# Refining a nanobody against a Rhodocyclales ATPase

The starting design is a 117-residue nanobody that lays all three of its binding loops, the CDRs, across the β-strands of an ATPase from Rhodocyclales. Every structure and outcome here is a computational prediction, and none comes from an experiment.

Target sequence: MSRHSKATSSHPVRHDRLIQEHRHDPYAERAKPAEPAACPDCGAVFHGGRWRQGTAAADAHARVCPACKRVRDKFPAGVVMIGGEFGAAEKDEYLRLIEHEANAEGGEHAIERIMDIDEEDGTLVVTTTGVHLARRIGEALQHAHRGLLEFKYSDSECFVRVYFWH

Starting nanobody: QVQLVESGGGLVQSGDSLRLSCTASGRTFGIYVMGWYRQAPGKRRELVADIILRRYLNYADSVKGRFTISRDNTKDTVYLQMNSLKPEDTAVYYCNAEGPTRALDYWGKGTQVTVSS

A model of the two together, with the target as the first chain:
Amino acid sequence: MSRHSKATSSHPVRHDRLIQEHRHDPYAERAKPAEPAACPDCGAVFHGGRWRQGTAAADAHARVCPACKRVRDKFPAGVVMIGGEFGAAEKDEYLRLIEHEANAEGGEHAIERIMDIDEEDGTLVVTTTGVHLARRIGEALQHAHRGLLEFKYSDSECFVRVYFWH
Amino acid sequence: QVQLVESGGGLVQSGDSLRLSCTASGRTFGIYVMGWYRQAPGKRRELVADIILRRYLNYADSVKGRFTISRDNTKDTVYLQMNSLKPEDTAVYYCNAEGPTRALDYWGKGTQVTVSS
């Protein structure tokens, strides 16, 4: 049960806790903004019922997007913690993978972005405005490198902790 | 290998405050998250609050605005300030600490908090 999340190794696919079963996202919009709308902080536009990258119409209403609300509040939806024994070459590779995933996600989901990349006590810490990007980063690290990948979710916030231990 | 010791529980009246503390000892390097869960009789254990490193706070909806979690400069001690306590807050409160793997997931023995009406 607690084993196997890697393709061919012994890591578990999931934690003992149920994934995302009863999540509450305090930044989820309860009423969708009137279209056209644009985020004054990042320039994302609300079009077709969702936030996208694009150019706002001249008459677009200002509405702070969920991602920028999290940035303003310093409340990430995802925290990726990369620890263990890794050298400078692995660190550089991790950073390239992280940027790659963020660029790919940002093209499709304007509200899924990196908030910060920092290092504390030898651990790389990546914060994201969305759960999906944090998960993508963890999965990309596991596919490219040998390590232990674990996800832990919080019931009180739409929030994931992603551990990758090299 | 890591031991968590809670303190600060007790019997109080509705509207009172309590402060819980939890200190980790042993091999504490690599503990990234500390926090509090609670379990009332007949109920599942639920997250109350946690703090990642010293910066990223997370609270259950039922305690937002009333409870505050904090962590000391050494990262080995976590506090839960519980204000405006209600009978519904009655539970055993457990300290939890976790790191990047399942082997680094530790629990205290718990401290009883009882709030009388």

Residues are numbered sequentially along each chain, without an antibody scheme. In CDR1, Tyr32 rests on the target's Met81, Thr123 and Tyr163. CDR2 sets Ile52 against target Val79 and Phe159, and Arg55 against a pair of aspartates. In CDR3, Glu98 pairs with target Lys152 and Arg161, while Pro100 and Thr101 cover target Trp165.

Each mutant is compared with the parent sequence, meaning the best design so far.

## Y59K

The nanobody's Tyr59, whose backbone hydrogen-bonds to target Ser156, becomes lysine. The mutant comes out behind in the prediction and has no reliable placement on the target. Lysine could make the same backbone bond, so that contact does not explain the loss.

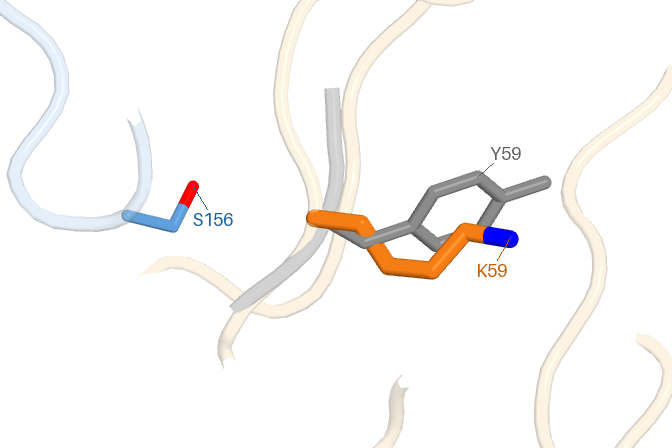
Y59K laid onto the parent's pose near target Ser156, with the old side chain gray, the new one orange and the target blue. In every panel, a dashed line is a polar contact in that particular model; a bond that most other predictions lack is treated as absent in the text.

## Y59R

The same tyrosine, next to target Ser156, now becomes arginine. This replacement is predicted to be neutral and is not kept. The nanobody shifts, leaving Arg59 without a lasting partner. Positive charge alone therefore seems unlikely to explain the lysine result.

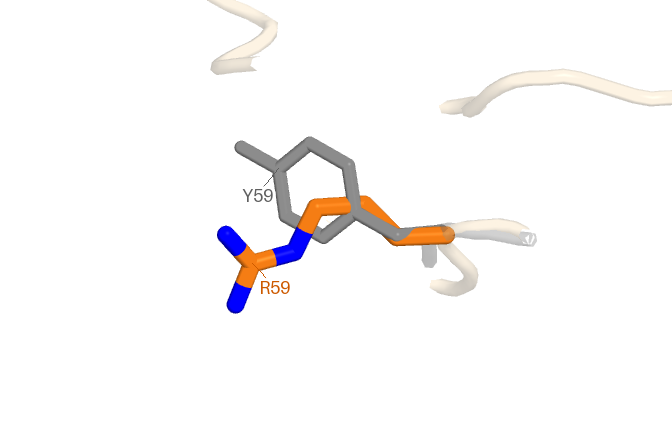
Y59R, with the old binder laid onto the new pose and no target residue close enough to draw.

## R55K

Lysine replaces CDR2's Arg55, which forms salt bridges with target Asp116 and Asp118. The mutant scores above the start and becomes the parent sequence. Lys55 keeps the Asp118 bridge, and the nanobody moves, bringing its Leu47 against target Ser154 and its Asn58 against target Phe159. The gain may come from this reseating, with the positive charge preserved.

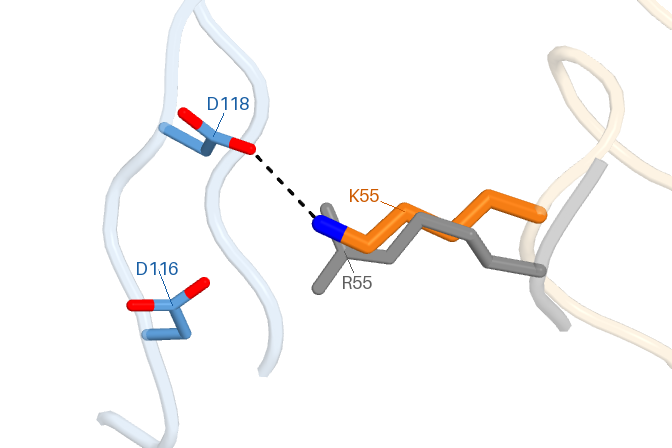
R55K beside target Asp116 and Asp118.

## A103R

Ala103 in CDR3, which has no consistent contact with the target, becomes arginine. The replacement is predicted to be strongly deleterious, and no dependable binding mode emerges. The contacts offer no explanation, though a long, charged side chain might disturb the loop.

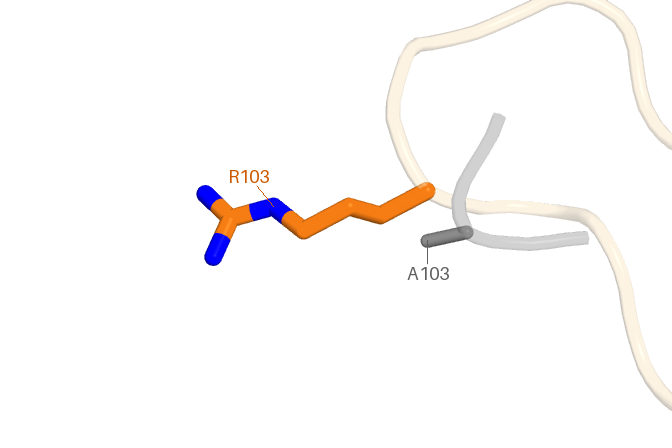
A103R, with no target residue near enough to show.

## P100L

Leucine takes the place of the nanobody's Pro100, which lies against target Tyr163 and Trp165. This mutant scores far below the parent sequence, and its position is uncertain. Both residues are nonpolar, so a change in fit or loop shape is the likelier cause.

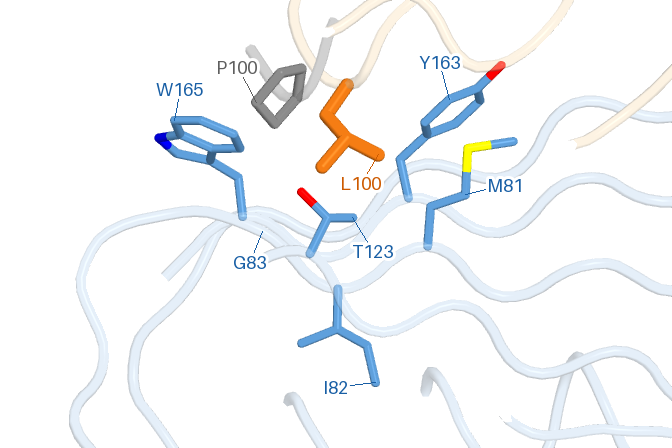
P100L among target Met81, Thr123, Tyr163 and Trp165.

## R102P

In the parent sequence, Arg102 forms a salt bridge with target Glu150. Replacing it with proline is predicted to be very harmful, leaving no convincing complex. Proline removes the charge and restricts the backbone, and either could matter.

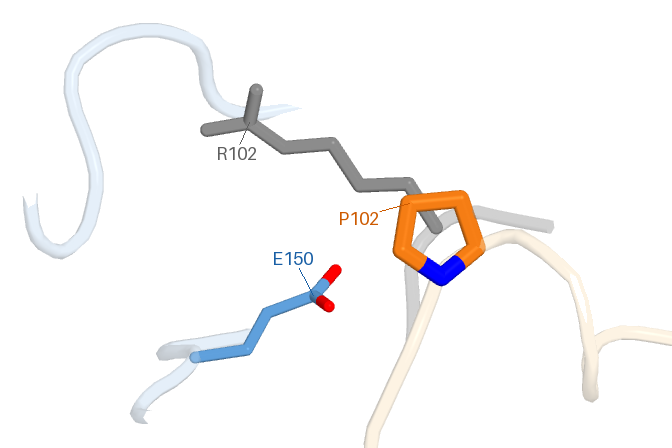
R102P next to target Glu150.

## Y32N+Y56W+R102K

These replacements span all three loops. Tyr32 touches target Met81, Thr123 and Trp165, Tyr56 rests on target Val125 and Thr127, and Arg102 pairs with target Glu150. The mutant comes out far behind in the prediction. Its placement is unresolved, and the damage cannot be assigned to any one replacement.

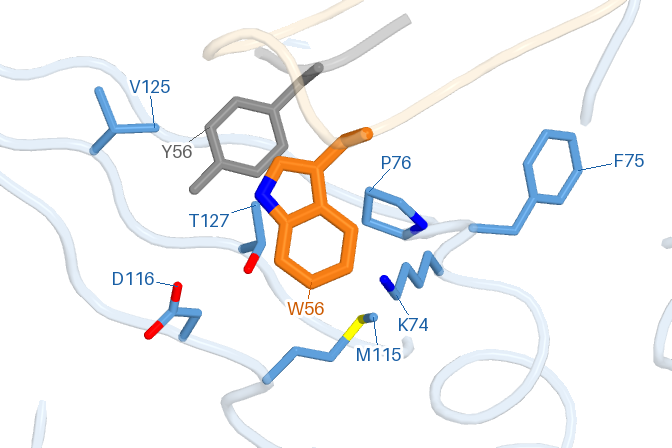
Y56W with target Lys74, Pro76, Met115, Val125 and Thr127.

## L53I+E98P+P100N

The nanobody's Leu53 touches target Met81, and its Pro100 meets target Tyr163 and Trp165. Its Glu98 leans on target Lys152, pairs with Arg161 and hydrogen-bonds to Tyr163. Changing all three is predicted to be highly deleterious, with no trustworthy pose. Losing the glutamate's interactions is one plausible cause, though this mutant does not isolate it.

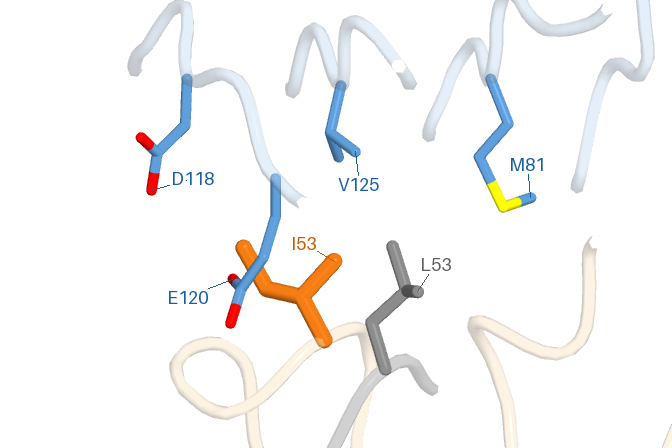
L53I near target Met81, Asp118, Glu120 and Val125.

## V33I+E98F+P100D

Here the nanobody's Val33, which only grazes target Arg161 and Tyr163, changes along with the salt-bridging Glu98 and the Pro100 that covers the target's aromatic rings. The mutant scores far below its parent and cannot be placed reliably. Moving the negative charge along CDR3 may leave target Arg161 poorly matched, but the three effects are entangled.

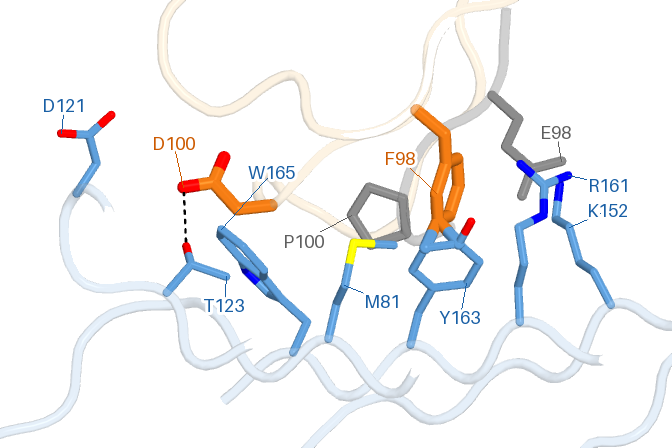
E98F and P100D with target Met81, Lys152, Arg161, Tyr163 and Trp165.

## N58R

Asn58 in CDR2, which sits against target Phe159, becomes arginine. The mutant is predicted to bind much more weakly, with no clear binding mode. Perhaps the longer, positive side chain is hard to accommodate near target Arg161 as this parent sits.

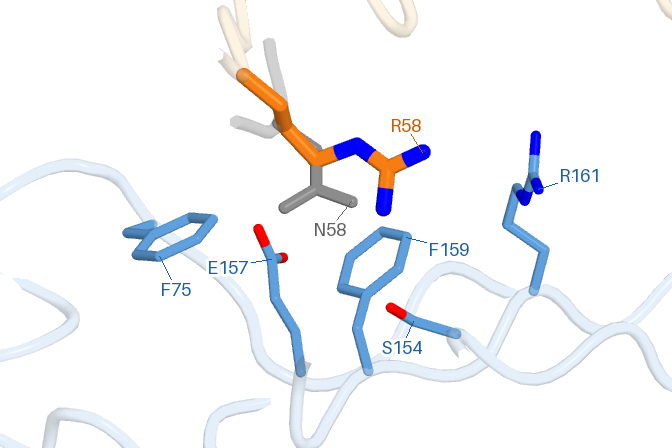
N58R near target Phe75, Glu157, Phe159 and Arg161.

## E98Q

Glutamine replaces the nanobody's Glu98, the partner of target Lys152, Arg161 and Tyr163. The prediction puts this mutant far behind and gives it no settled position. Glutamine is about the same size and still forms hydrogen bonds, which points to the lost charge.

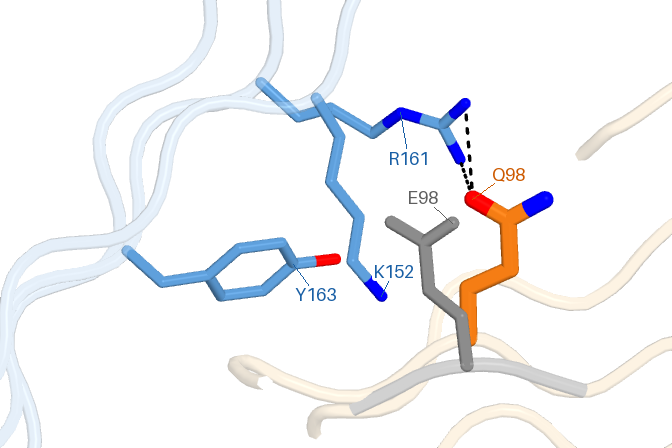
E98Q with target Lys152, Arg161 and Tyr163.

## V33I+N58R+P100N

Three earlier replacements now come together. In the parent sequence, Val33 brushes target Arg161 and Tyr163, Asn58 meets target Phe159, and Pro100 covers target Tyr163 and Trp165. The combination is predicted to be strongly beneficial, and all three join R55K in the parent sequence.

The nanobody settles differently. Its Ile33 and Asn100 both reach target Met81, and Asn100 hydrogen-bonds to target Thr123. Arg58 lies against target Phe75 and Phe159, despite the like charge of target Arg161 nearby. Arginine's flat end suits aromatic rings, and the new seating may let it use them. N58R alone scores poorly, so the benefit appears to depend on context, and no single replacement earns the credit.

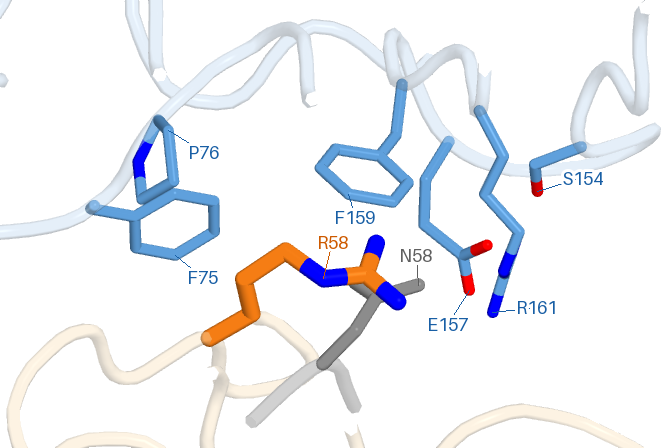
N58R in the triple mutant, with target Phe75, Pro76, Phe159 and Arg161.

## E98Q in the updated parent

The nanobody's Glu98 now forms salt bridges with both Lys152 and Arg161 of the target. Changing it to glutamine is predicted to be harmful. Gln98 hydrogen-bonds to target Arg161 and Tyr163, but neutral bonds apparently cannot make up for the charge pairing.

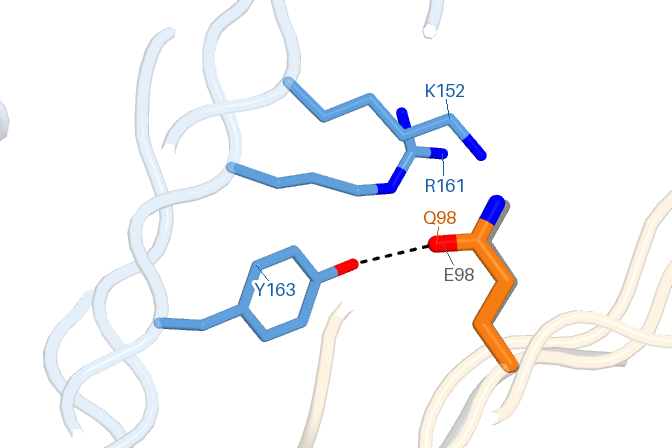
E98Q in the updated parent, beside target Lys152, Arg161 and Tyr163.

## L53I+N100M+R102T

Before these replacements, Leu53 contacts target Asp118, Glu120 and Val125, Asn100 meets target Met81 and Thr123, and Arg102 rests on target Glu150 and Tyr163. The mutant scores below the parent sequence. Met100 spreads over a patch including target Met81, Tyr163 and Trp165, but lacks the Thr123 hydrogen bond. Ile53 loses target Glu120, and Thr102 scarcely reaches target Glu150. Together, those losses may outweigh the extra packing.

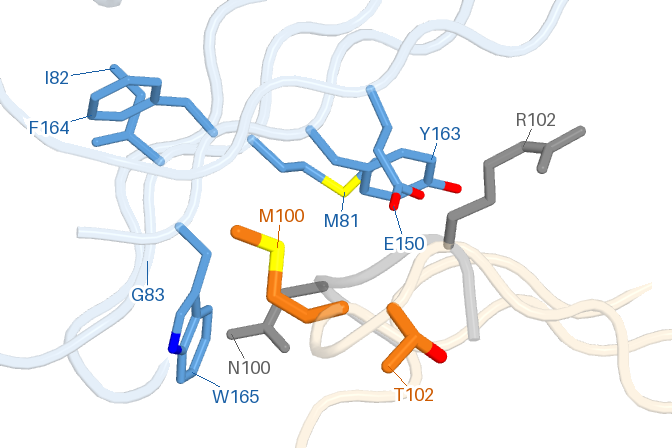
N100M and R102T with target Met81, Glu150, Tyr163 and Trp165.

## R102N

This time only the nanobody's Arg102, lying on target Glu150 and Tyr163, changes. With asparagine there, the mutant is predicted to bind more weakly. Asn102 touches both of the same residues, suggesting that arginine's charge or reach adds something beyond simple contact.

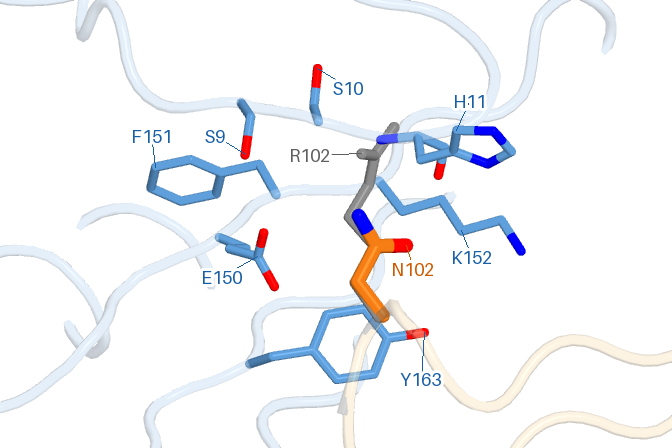
R102N near target Glu150, Lys152 and Tyr163.

## Y32I

Isoleucine replaces CDR1's Tyr32, which contacts target Met81, Glu120, Thr123 and Val125 and hydrogen-bonds to Thr123 and the Glu120 backbone. The replacement is predicted to be helpful and is carried forward. Ile32 gives up those bonds but keeps the same packing partners, while the nanobody's Phe29 and Gly30 backbone gain contacts with target Asp121. A compact side chain may let the loop lie closer.

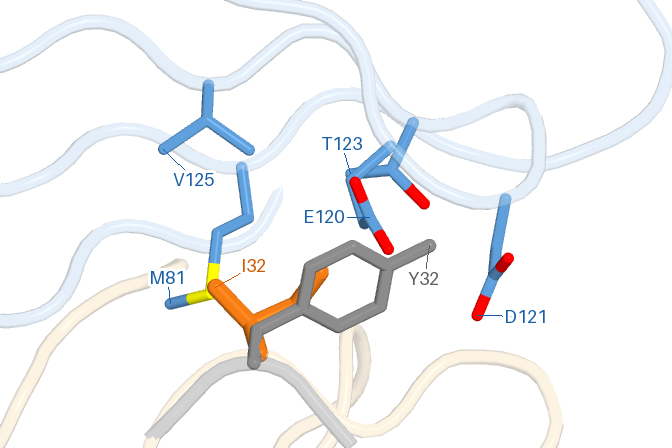
Y32I among target Met81, Glu120, Asp121, Thr123 and Val125.

## I33L+Y56I+Y59S

The nanobody's Ile33 only skims target Val79 and Arg161, as its Tyr59 does target Phe75. Its Tyr56 nestles against target Lys74, Pro76, Met115 and Thr127 and hydrogen-bonds to Asp116. Replacing all three is predicted to be harmless but brings no gain, so the parent sequence stays.

The pose moves and Ile56 disengages, while Leu33 meets target Arg161 and Ile32 reaches target Tyr163 and Trp165. The new contacts may offset the lost ones.

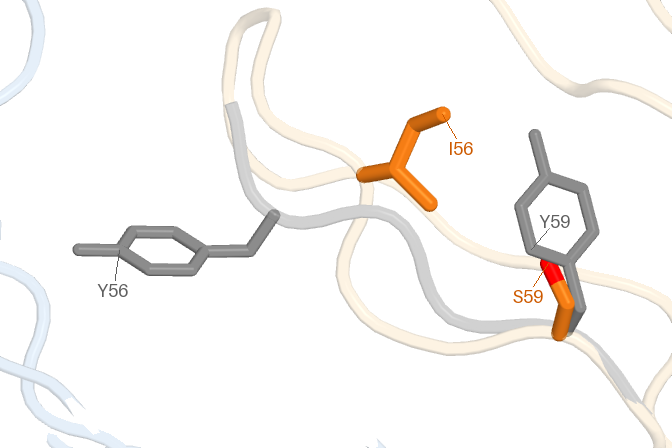
Y56I and Y59S, with the old binder laid onto the new pose and no target residue within drawing range.

## T101I

Thr101 in CDR3, which rests on target Trp165, becomes isoleucine. The mutant scores about level with the parent sequence and is not kept. Ile101 touches the same ring, so threonine's hydroxyl seems dispensable.

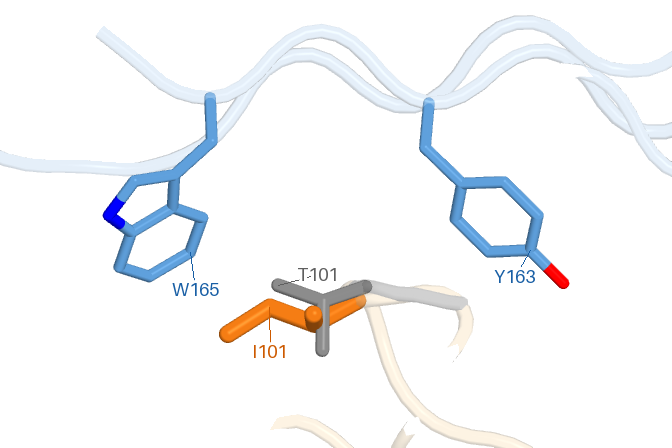
T101I beside target Tyr163 and Trp165.

## Y32I+V33I+R55K+N58R+P100N

The best design carries these five replacements. It comes out far ahead of the start in the prediction, with a confidently modelled interface.

Final nanobody: QVQLVESGGGLVQSGDSLRLSCTASGRTFGIIIMGWYRQAPGKRRELVADIILRKYLRYADSVKGRFTISRDNTKDTVYLQMNSLKPEDTAVYYCNAEGNTRALDYWGKGTQVTVSS

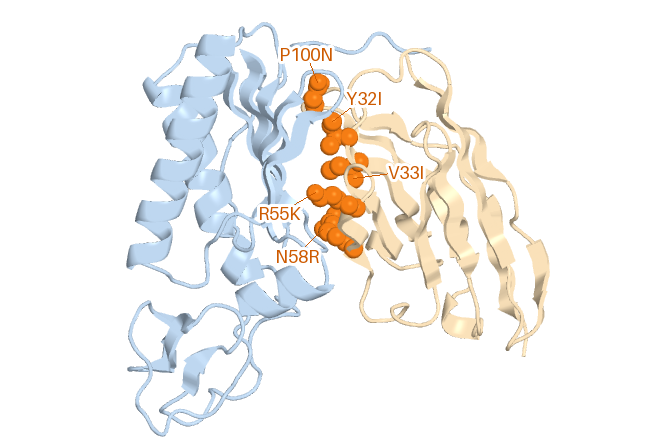
The final complex, with the target pale blue, the nanobody pale orange and the side chains that differ from the start as orange spheres.

## What this target wants from a binder

The predictions favor matched charges around a largely nonpolar center. The clearest preference is for glutamate at nanobody position 98, facing target Arg161, since even glutamine falls behind in two different parents. The target's acidic strip of Asp116, Asp118, Glu120 and Asp121 is met by the nanobody's Arg54, Lys55 and Lys75. Arginine is also favored at nanobody position 102, beside target Glu150 and Tyr163.

For packing, the predictions favor a compact hydrophobic residue at position 32, over target Met81 and Val125, with the nanobody's Ile52 and Leu53 covering the neighboring surface. Ile33, Arg58 and Asn100 are favored as a set, placing arginine on the target's phenylalanines and asparagine at target Thr123. Position 101 accepts either threonine or isoleucine against target Trp165.

The nanobody changes to avoid are removing the charge at 98 or 102, and introducing arginine at 103, leucine at 100 or lysine at 59, although those last three are each tried in only one parent. The predictions likewise favor Arg58 only alongside its companion replacements.